Engineer: The target is the bacterial nitrogen regulatory protein P-II, and the binder is a nanobody, numbered sequentially along its chain.

Target: MKKIEAIVRPEKLEPLKDALLKQQVNGLTINQVLGCGKQYGFTEYVRGNTIIMNTLPKIEIMLVVPDERLEEIIETIISIAQTGKFGDGKIFVTEVTDCIRIRTKERGEKAL

Starting nanobody: EVQLVESGGGLVQAGGSLRLSCVASGITLEDHALAWYRQPPGNERDWVATIFKELTNYADSVKGRFTVSRDNAKNTLYLQMNSLEPEDTATYYCWDLRSRIWGQGTLVTVSS

Predicted complex (target, then binder):
Amino acid sequence: MKKIEAIVRPEKLEPLKDALLKQQVNGLTINQVLGCGKQYGFTEYVRGNTIIMNTLPKIEIMLVVPDERLEEIIETIISIAQTGKFGDGKIFVTEVTDCIRIRTKERGEKAL
Amino acid sequence: EVQLVESGGGLVQAGGSLRLSCVASGITLEDHALAWYRQPPGNERDWVATIFKELTNYADSVKGRFTVSRDNAKNTLYLQMNSLEPEDTATYYCWDLRSRIWGQGTLVTVSS
Repeated sequence: MKKIEAIVRPEKLEPLKDALLKQQVNGLTINQVLGCGKQYGFTEYVRGNTIIMNTLPKIEIMLVVPDERLEEIIETIISIAQTGKFGDGKIFVTEVTDCIRIRTKERGEKAL
Repeated sequence: EVQLVESGGGLVQAGGSLRLSCVASGITLEDHALAWYRQPPGNERDWVATIFKELTNYADSVKGRFTVSRDNAKNTLYLQMNSLEPEDTATYYCWDLRSRIWGQGTLVTVSS
């Protein structure tokens, strides 16, 4: 099993949800986050000091898929989220050794 | 053994139209995310459009003027380019995300 963590632009959340639901993924975890990278941030003045904010709002989408679905889901995310500009985000892929459904104690891909 | 072969480039006047083709072998286009990129003279390759299944996405600079499509029976990707501008002058490449294979490119020149 693979865990996919995608950091994307906030406006891409709804089309990503719609596409992934149509592809019958087993669920999404969605977080609102701040991203910091090579993009320019906003400058703010706070309490007599200049603070440079180099962070922007992003959405994190997390899901776990069977190995055989990994490439399909990556291709879906890129096809929707790409703009070609700095700040498009990243996809992180990690191995998941087990998934356990709390209600039933089911293990592995059946618990997805 | 994956090959992508672009065609349909040429010289066209501003405001004109062209249709580019990318014929694939060694893959089934329907199952892969495919993209069009372009490289203006003396510049880096820029993303233009992506298609995966029914999902399409475009760079802002071409949205409304360019249309990506495919013919699964011919294993062919298309780029319909309308309302061409001199800034669209570039070598156009098709690219398969999964295999990371580029085509040879087809030159488009838009004269004023």

How does it sit?

Analyst: Every structure and outcome here is computed, with nothing measured in an assay. The nanobody covers the target's helix from Glu71 to Ile80 and the loop after it. At the acidic end, binder Lys53 pairs with Glu72, Arg98 pairs with Glu75, and Ala33 and Phe52 rest on the helix. Further along, binder Leu97 meets Ile78, Leu55 meets Ala19, Thr76 and Ile80, and Asn57 hydrogen-bonds to the target's backbone. Binder Tyr37, Trp47 and Thr50 hydrogen-bond to Gln82, and Asp60 pairs with Lys85.

Engineer: Do Asn57 to Arg and Leu97 to His make a better binder?

Analyst: No, a far worse one, by prediction, with no reliable pose. Asn57 bonded to the backbone of target Ser79, Ile80 and Gln82, a fit that long arginine may be unable to copy. Histidine also makes the contact with target Ile78 more polar.

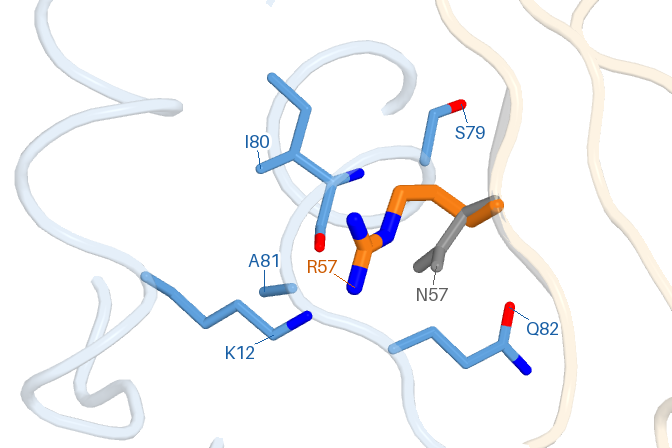
Asn57 to Arg near target Ser79, Ile80 and Gln82, with the old side chain gray, the new one orange and the target's residues blue. Each close-up shows one of several predicted models, with close polar atoms joined by dashes; only those that persist from model to model count as bonds in the text.

Engineer: After Phe52 to Tyr, Asn57 to Leu, Leu97 to Asp and Arg98 to Gly, is binding more or less avid?

Analyst: Much less, the prediction suggests. Leucine's side chain cannot make Asn57's hydrogen bonds, and glycine cannot form a salt bridge with target Glu75. With four changes and no settled pose, the blame stays shared.

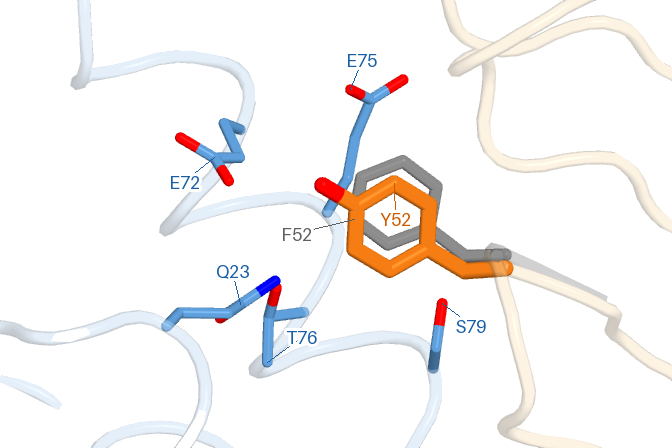
Phe52 to Tyr near target Glu72, Glu75 and Thr76.

Engineer: If the baseline acquires Leu97 to Asp and Arg98 to Leu, which way does binding move?

Analyst: Sharply downward, in the prediction. The pair removes a positive charge beside target Glu71 and Glu75 and puts a negative one where leucine touched Ile78. Both plausibly suit this acidic helix poorly.

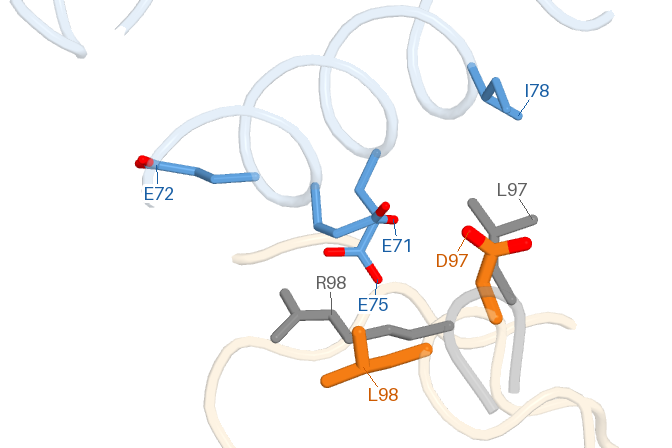
Arg98 to Leu and Leu97 to Asp near target Glu71, Glu75 and Ile78.

Engineer: Do Phe52 to Trp and Lys53 to Tyr improve the binder?

Analyst: No, it is predicted to be far worse. Tyrosine gives up the salt bridge to target Glu72, and tryptophan may be too large where phenylalanine lay against Glu72, Glu75 and Thr76.

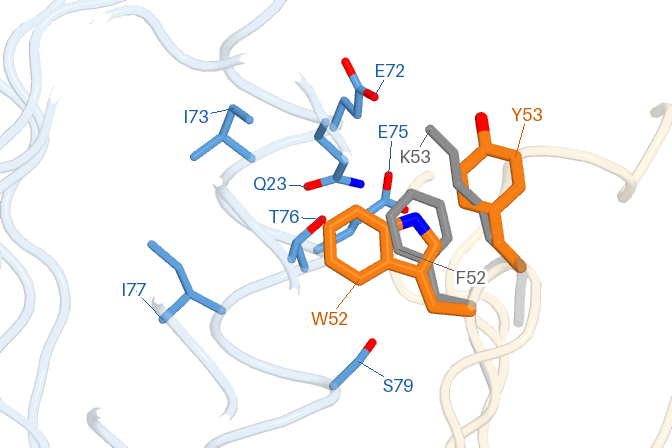
Phe52 to Trp and Lys53 to Tyr near target Glu72, Glu75 and Thr76.

Engineer: After Phe52 to Ile and Asn57 to Pro, does it bind more or less avidly?

Analyst: Far less, as modelled. A branched side chain replaces the flat ring on the target helix, while proline loses asparagine's amide and constrains CDR2. Either could explain the uncertain placement.

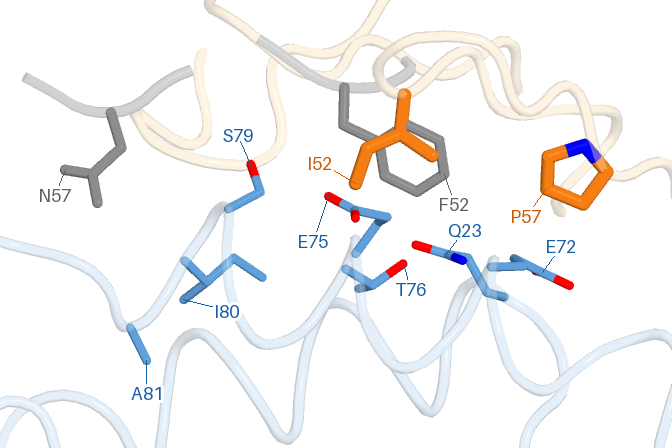
Phe52 to Ile and Asn57 to Pro near target Glu75, Thr76, Ser79 and Ile80.

Engineer: Suppose the baseline takes His32 to Arg, Ala33 to Lys, Phe52 to Asn and Lys53 to Asn. Where does binding go?

Analyst: Steeply down, by computation. Added positive charge sounds apt, but Ala33 sits close enough to hydrogen-bond to target Glu75 through its backbone, so lysine may lack room. The ring at 52 and the bridge to Glu72 also go.

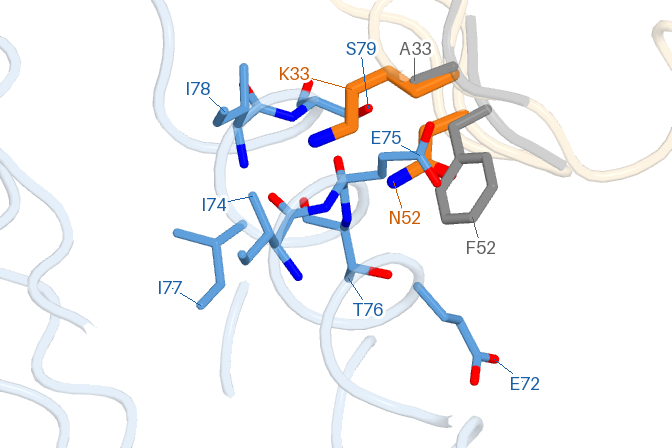
Phe52 to Asn and Ala33 to Lys near target Glu72, Glu75 and Thr76.

Engineer: Do Asp31 to Leu and Leu97 to Tyr make a better binder?

Analyst: Yes, by prediction, and both enter the baseline. Tyr97 keeps the packing on target Ile78 and adds a hydrogen bond to Gln82, while binder Lys53 now also leans on Glu72. Residue 31 only grazes Glu75 either way, so tyrosine is the likelier contributor, though it isn't isolated.

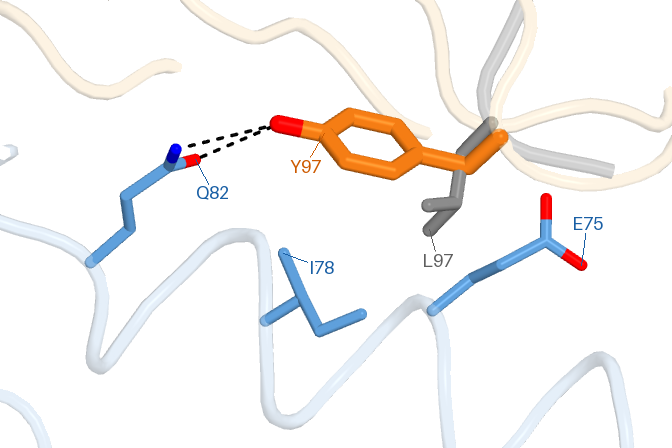
Leu97 to Tyr near target Glu75, Ile78 and Gln82.

Engineer: After His32 to Asp and Ala59 to Phe, is binding more or less avid?

Analyst: Much less avid is the prediction. The old residues only brushed target Glu75 and Thr83, respectively, so lost contacts explain little. Aspartate might repel Glu75, or phenylalanine might crowd the target loop.

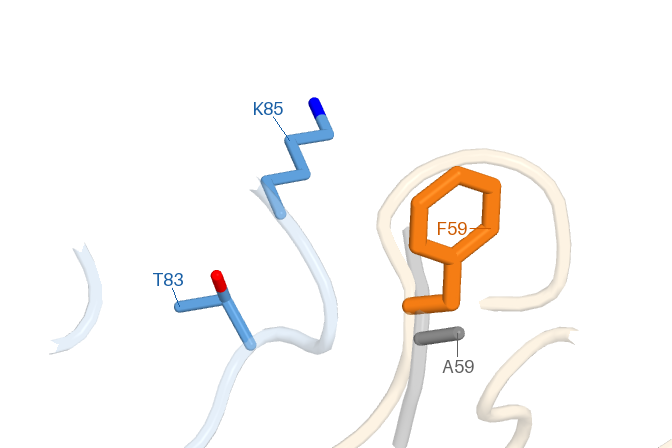
Ala59 to Phe near target Thr83 and Lys85.

Engineer: If the baseline gains Phe52 to Leu and Arg98 to Tyr, which way does binding move?

Analyst: Far downward, the modelling says. Tyrosine might pack against target Glu71 and Glu75 as arginine did, but it offers no positive charge. Leucine also removes the flat face lying on the helix.

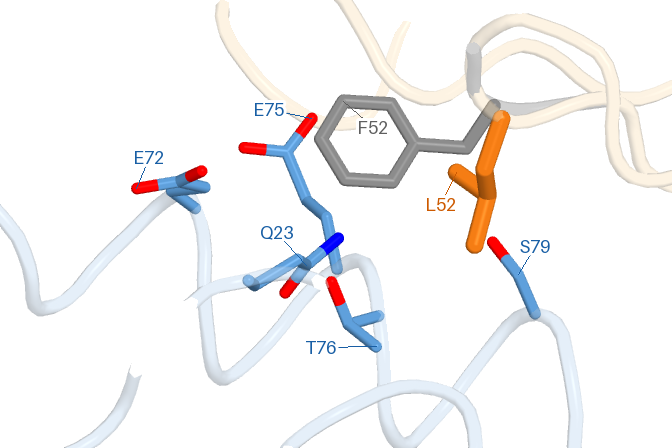
Phe52 to Leu near target Glu72, Glu75 and Thr76.

Engineer: Do Asn57 to Val and Tyr97 to Leu help?

Analyst: No, predicted binding is far worse. Leucine forfeits the bond to target Gln82, but the starting design held its pose with Leu97. Suspicion therefore falls more on valine, whose side chain cannot bond to the target's backbone.

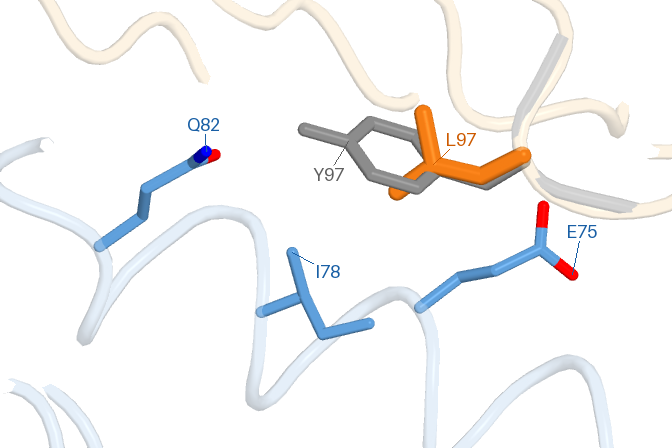
Tyr97 to Leu near target Glu75, Ile78 and Gln82.

Engineer: After Glu54 to Asp, does it bind more or less avidly?

Analyst: Apparently neither; predicted binding is about the same, and the baseline keeps Glu54. The side chain shortens and keeps its charge, and neither version has a lasting contact with the target.

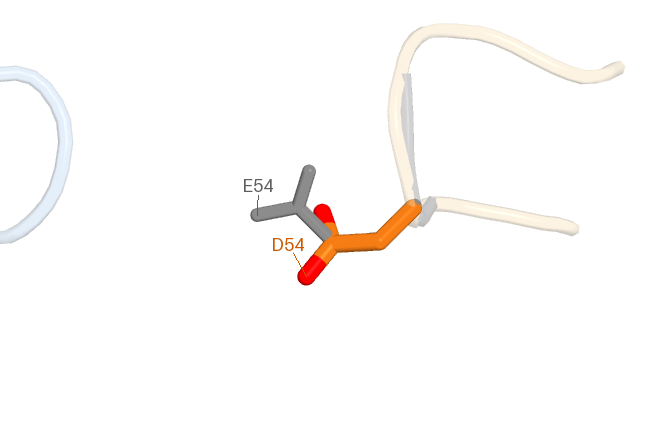
Glu54 to Asp, with no target residue close enough to draw.

Engineer: Imagine the baseline with Thr28 to Ile, His32 to Ser, Phe52 to Tyr and Tyr97 to Leu. Which direction then?

Analyst: Strongly downward, as computed. Thr28 had no stable contact, and His32 only skimmed target Glu75. The more visible differences are the lost hydroxyl at Gln82 and an extra one at 52, which may crowd the helix.

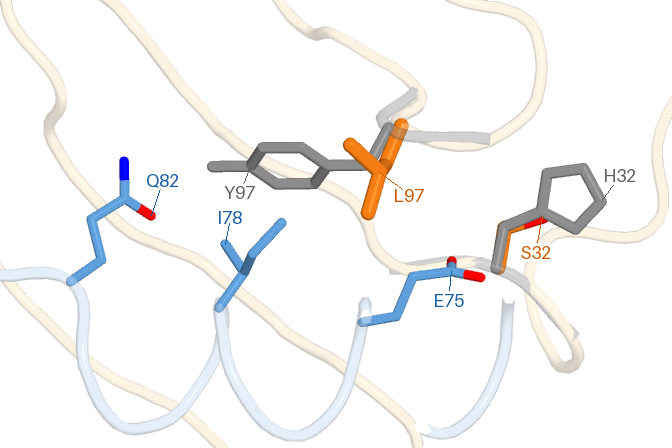
Tyr97 to Leu and His32 to Ser near target Glu75, Ile78 and Gln82.

Engineer: Do Ala33 to Thr, Leu55 to Phe, Tyr97 to Lys and Arg98 to Asn make a better binder?

Analyst: No, a much poorer one in the prediction. Larger residues arrive at target Glu75 and at Ser79 and Ile80, where Leu55 rests in this baseline. Meanwhile, CDR3 loses its ring on Ile78 and Arg98's salt bridge.

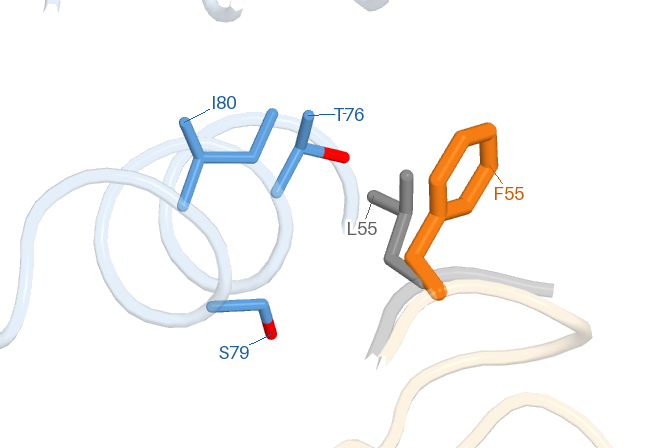
Leu55 to Phe near target Thr76, Ser79 and Ile80.

Engineer: After Phe52 to Tyr and Leu55 to Phe, is binding more or less avid?

Analyst: Far less, by prediction. Both look conservative, yet both enlarge side chains already touching the target helix. Crowding is a reasonable guess, though there is no dependable pose to confirm it.

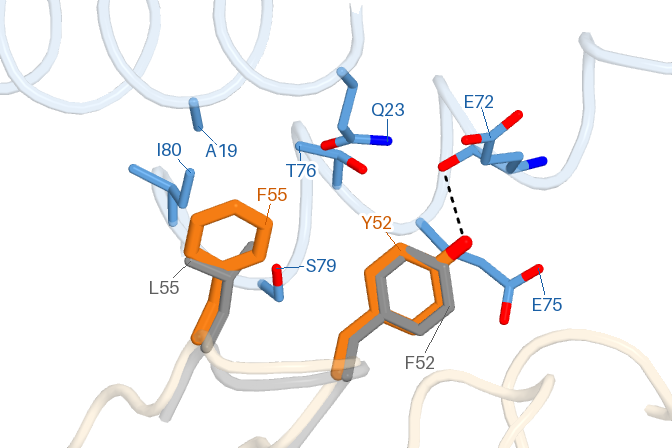
Phe52 to Tyr and Leu55 to Phe near target Glu75, Thr76, Ser79 and Ile80.

Engineer: With Phe52 to Gln, Leu55 to Tyr, Asn57 to Asp and Arg98 to Glu, where would binding move?

Analyst: A long way down, as modelled. Glu98 brings like charge to target Glu71 and Glu75, and aspartate cannot donate hydrogen bonds as asparagine does. The packing at 52 and 55 is altered too.

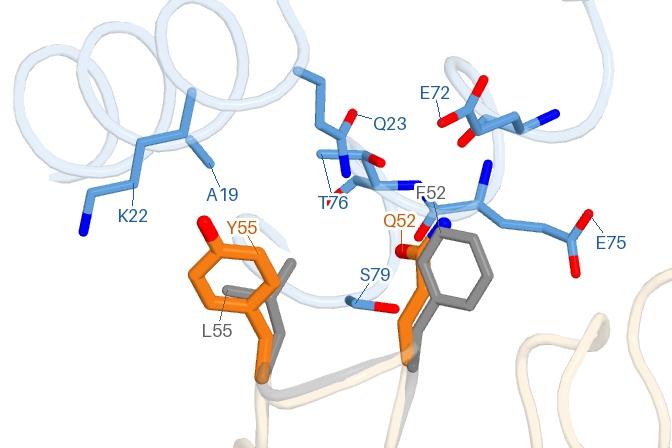
Phe52 to Gln and Leu55 to Tyr near target Glu72, Glu75, Thr76 and Ser79.

Engineer: Do Phe52 to Met, Asn57 to Arg, Tyr97 to Arg and Arg98 to Asn improve it?

Analyst: No, the predicted result is far worse. The new arginines replace residues that met the target's backbone, Ile78 and Gln82, while the one paired with Glu75 disappears. Where a charge sits probably matters more than the total.

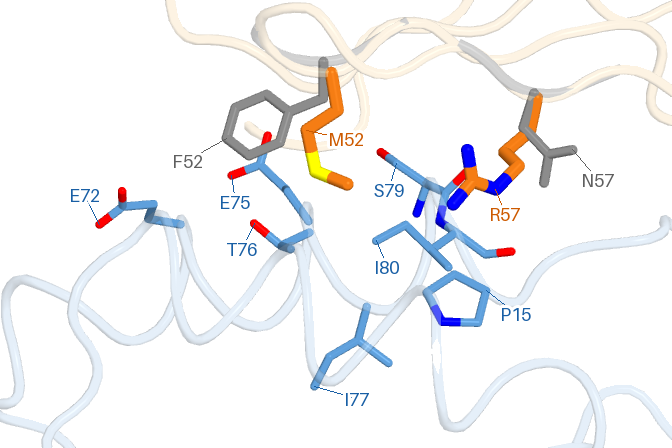
Phe52 to Met and Asn57 to Arg near target Glu75, Thr76, Ser79 and Ile80.

Engineer: After Leu55 to Ile, does it bind more or less avidly?

Analyst: More avidly, the prediction says, and Ile55 joins the baseline. Both residues lie against target Ser79 and Ile80, and binder Lys53 actually loses its packing on Glu72. The contacts don't explain the gain, though isoleucine's branching may fit better at the same size.

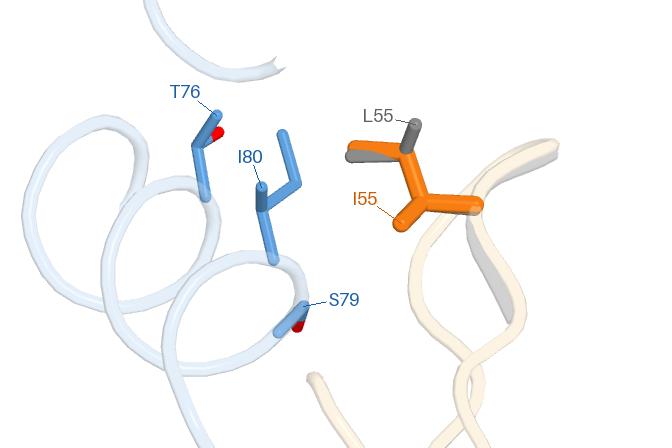
Leu55 to Ile near target Thr76, Ser79 and Ile80.

Engineer: If the baseline acquires His32 to Asn and Asn57 to Ile, which way does binding go?

Analyst: Sharply downward, by computation. Isoleucine removes the amide that engaged the backbone of target Ser79, Ile80 and Gln82. That is the likelier cause, though His32, at the edge of Glu75, could help shape CDR1.

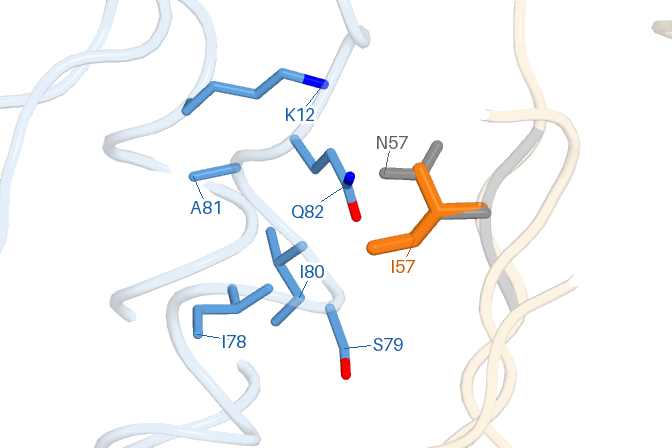
Asn57 to Ile near target Ser79, Ile80 and Gln82.

Engineer: Do Leu31 to Asp, Phe52 to His, Glu54 to Asp and Ser99 to Lys make a better binder?

Analyst: Yes, by prediction, and all four are kept. His52 still packs on target Glu75 and Thr76, and adds hydrogen bonds to Thr76 and the backbone of Glu72. Asp54 now forms a salt bridge with target Lys22, though that change did little alone. Binder Lys53 gains packing on Gln23 and Glu72, and Tyr97 on Glu75. Asp31 only grazes Glu75, and Lys99 has no persistent contact. A compact polar ring plausibly suits this polar patch, but no single change can take the credit.

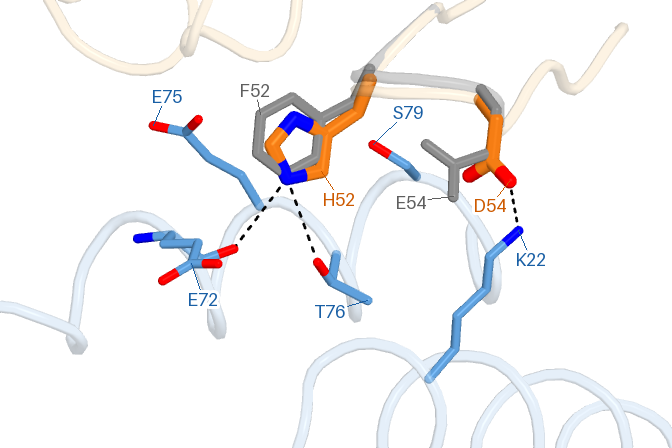
Phe52 to His and Glu54 to Asp near target Lys22, Glu72, Glu75 and Thr76.

Engineer: Which design comes out best overall?

Analyst: That one, with a confidently modelled interface and far better predicted binding than the start. It carries His52, Asp54, Ile55, Tyr97 and Lys99, with Asp31 restored.

Final nanobody: EVQLVESGGGLVQAGGSLRLSCVASGITLEDHALAWYRQPPGNERDWVATIHKDITNYADSVKGRFTVSRDNAKNTLYLQMNSLEPEDTATYYCWDYRKRIWGQGTLVTVSS

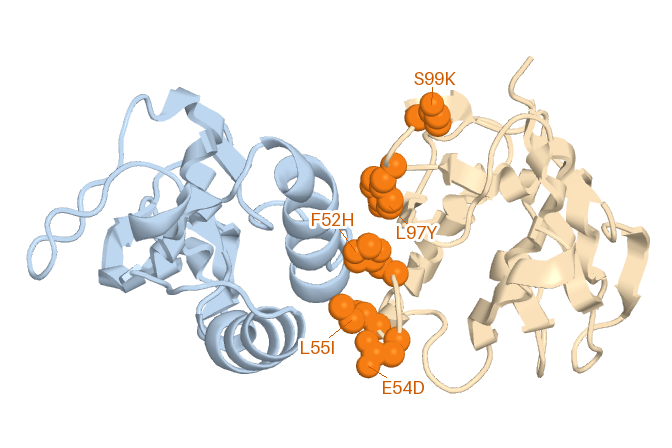
The whole final complex, with the target pale blue, the binder pale orange and side chains that differ from the start as orange spheres.

Engineer: What does this target want from a binder?

Analyst: The predictions favor well-placed positive charges at the acidic end of the helix: binder Lys53 for Glu72, Arg98 for Glu75 and Arg100 for Glu71. Acidic Asp54 and Asp60 meet target Lys22 and Lys85. Along the helix, they favor small Ala33, a compact ring such as histidine at 52, isoleucine at 55 and tyrosine at 97. Asn57 holds the target's backbone, while Tyr37, Trp47, Thr50 and Tyr97 hydrogen-bond to Gln82.

They disfavor replacing Asn57 or Arg98, enlarging 33, 52 or 55, and putting acids at 32, 97 or 98. Those warnings all come from combined changes, so each is an inference about one part of a group.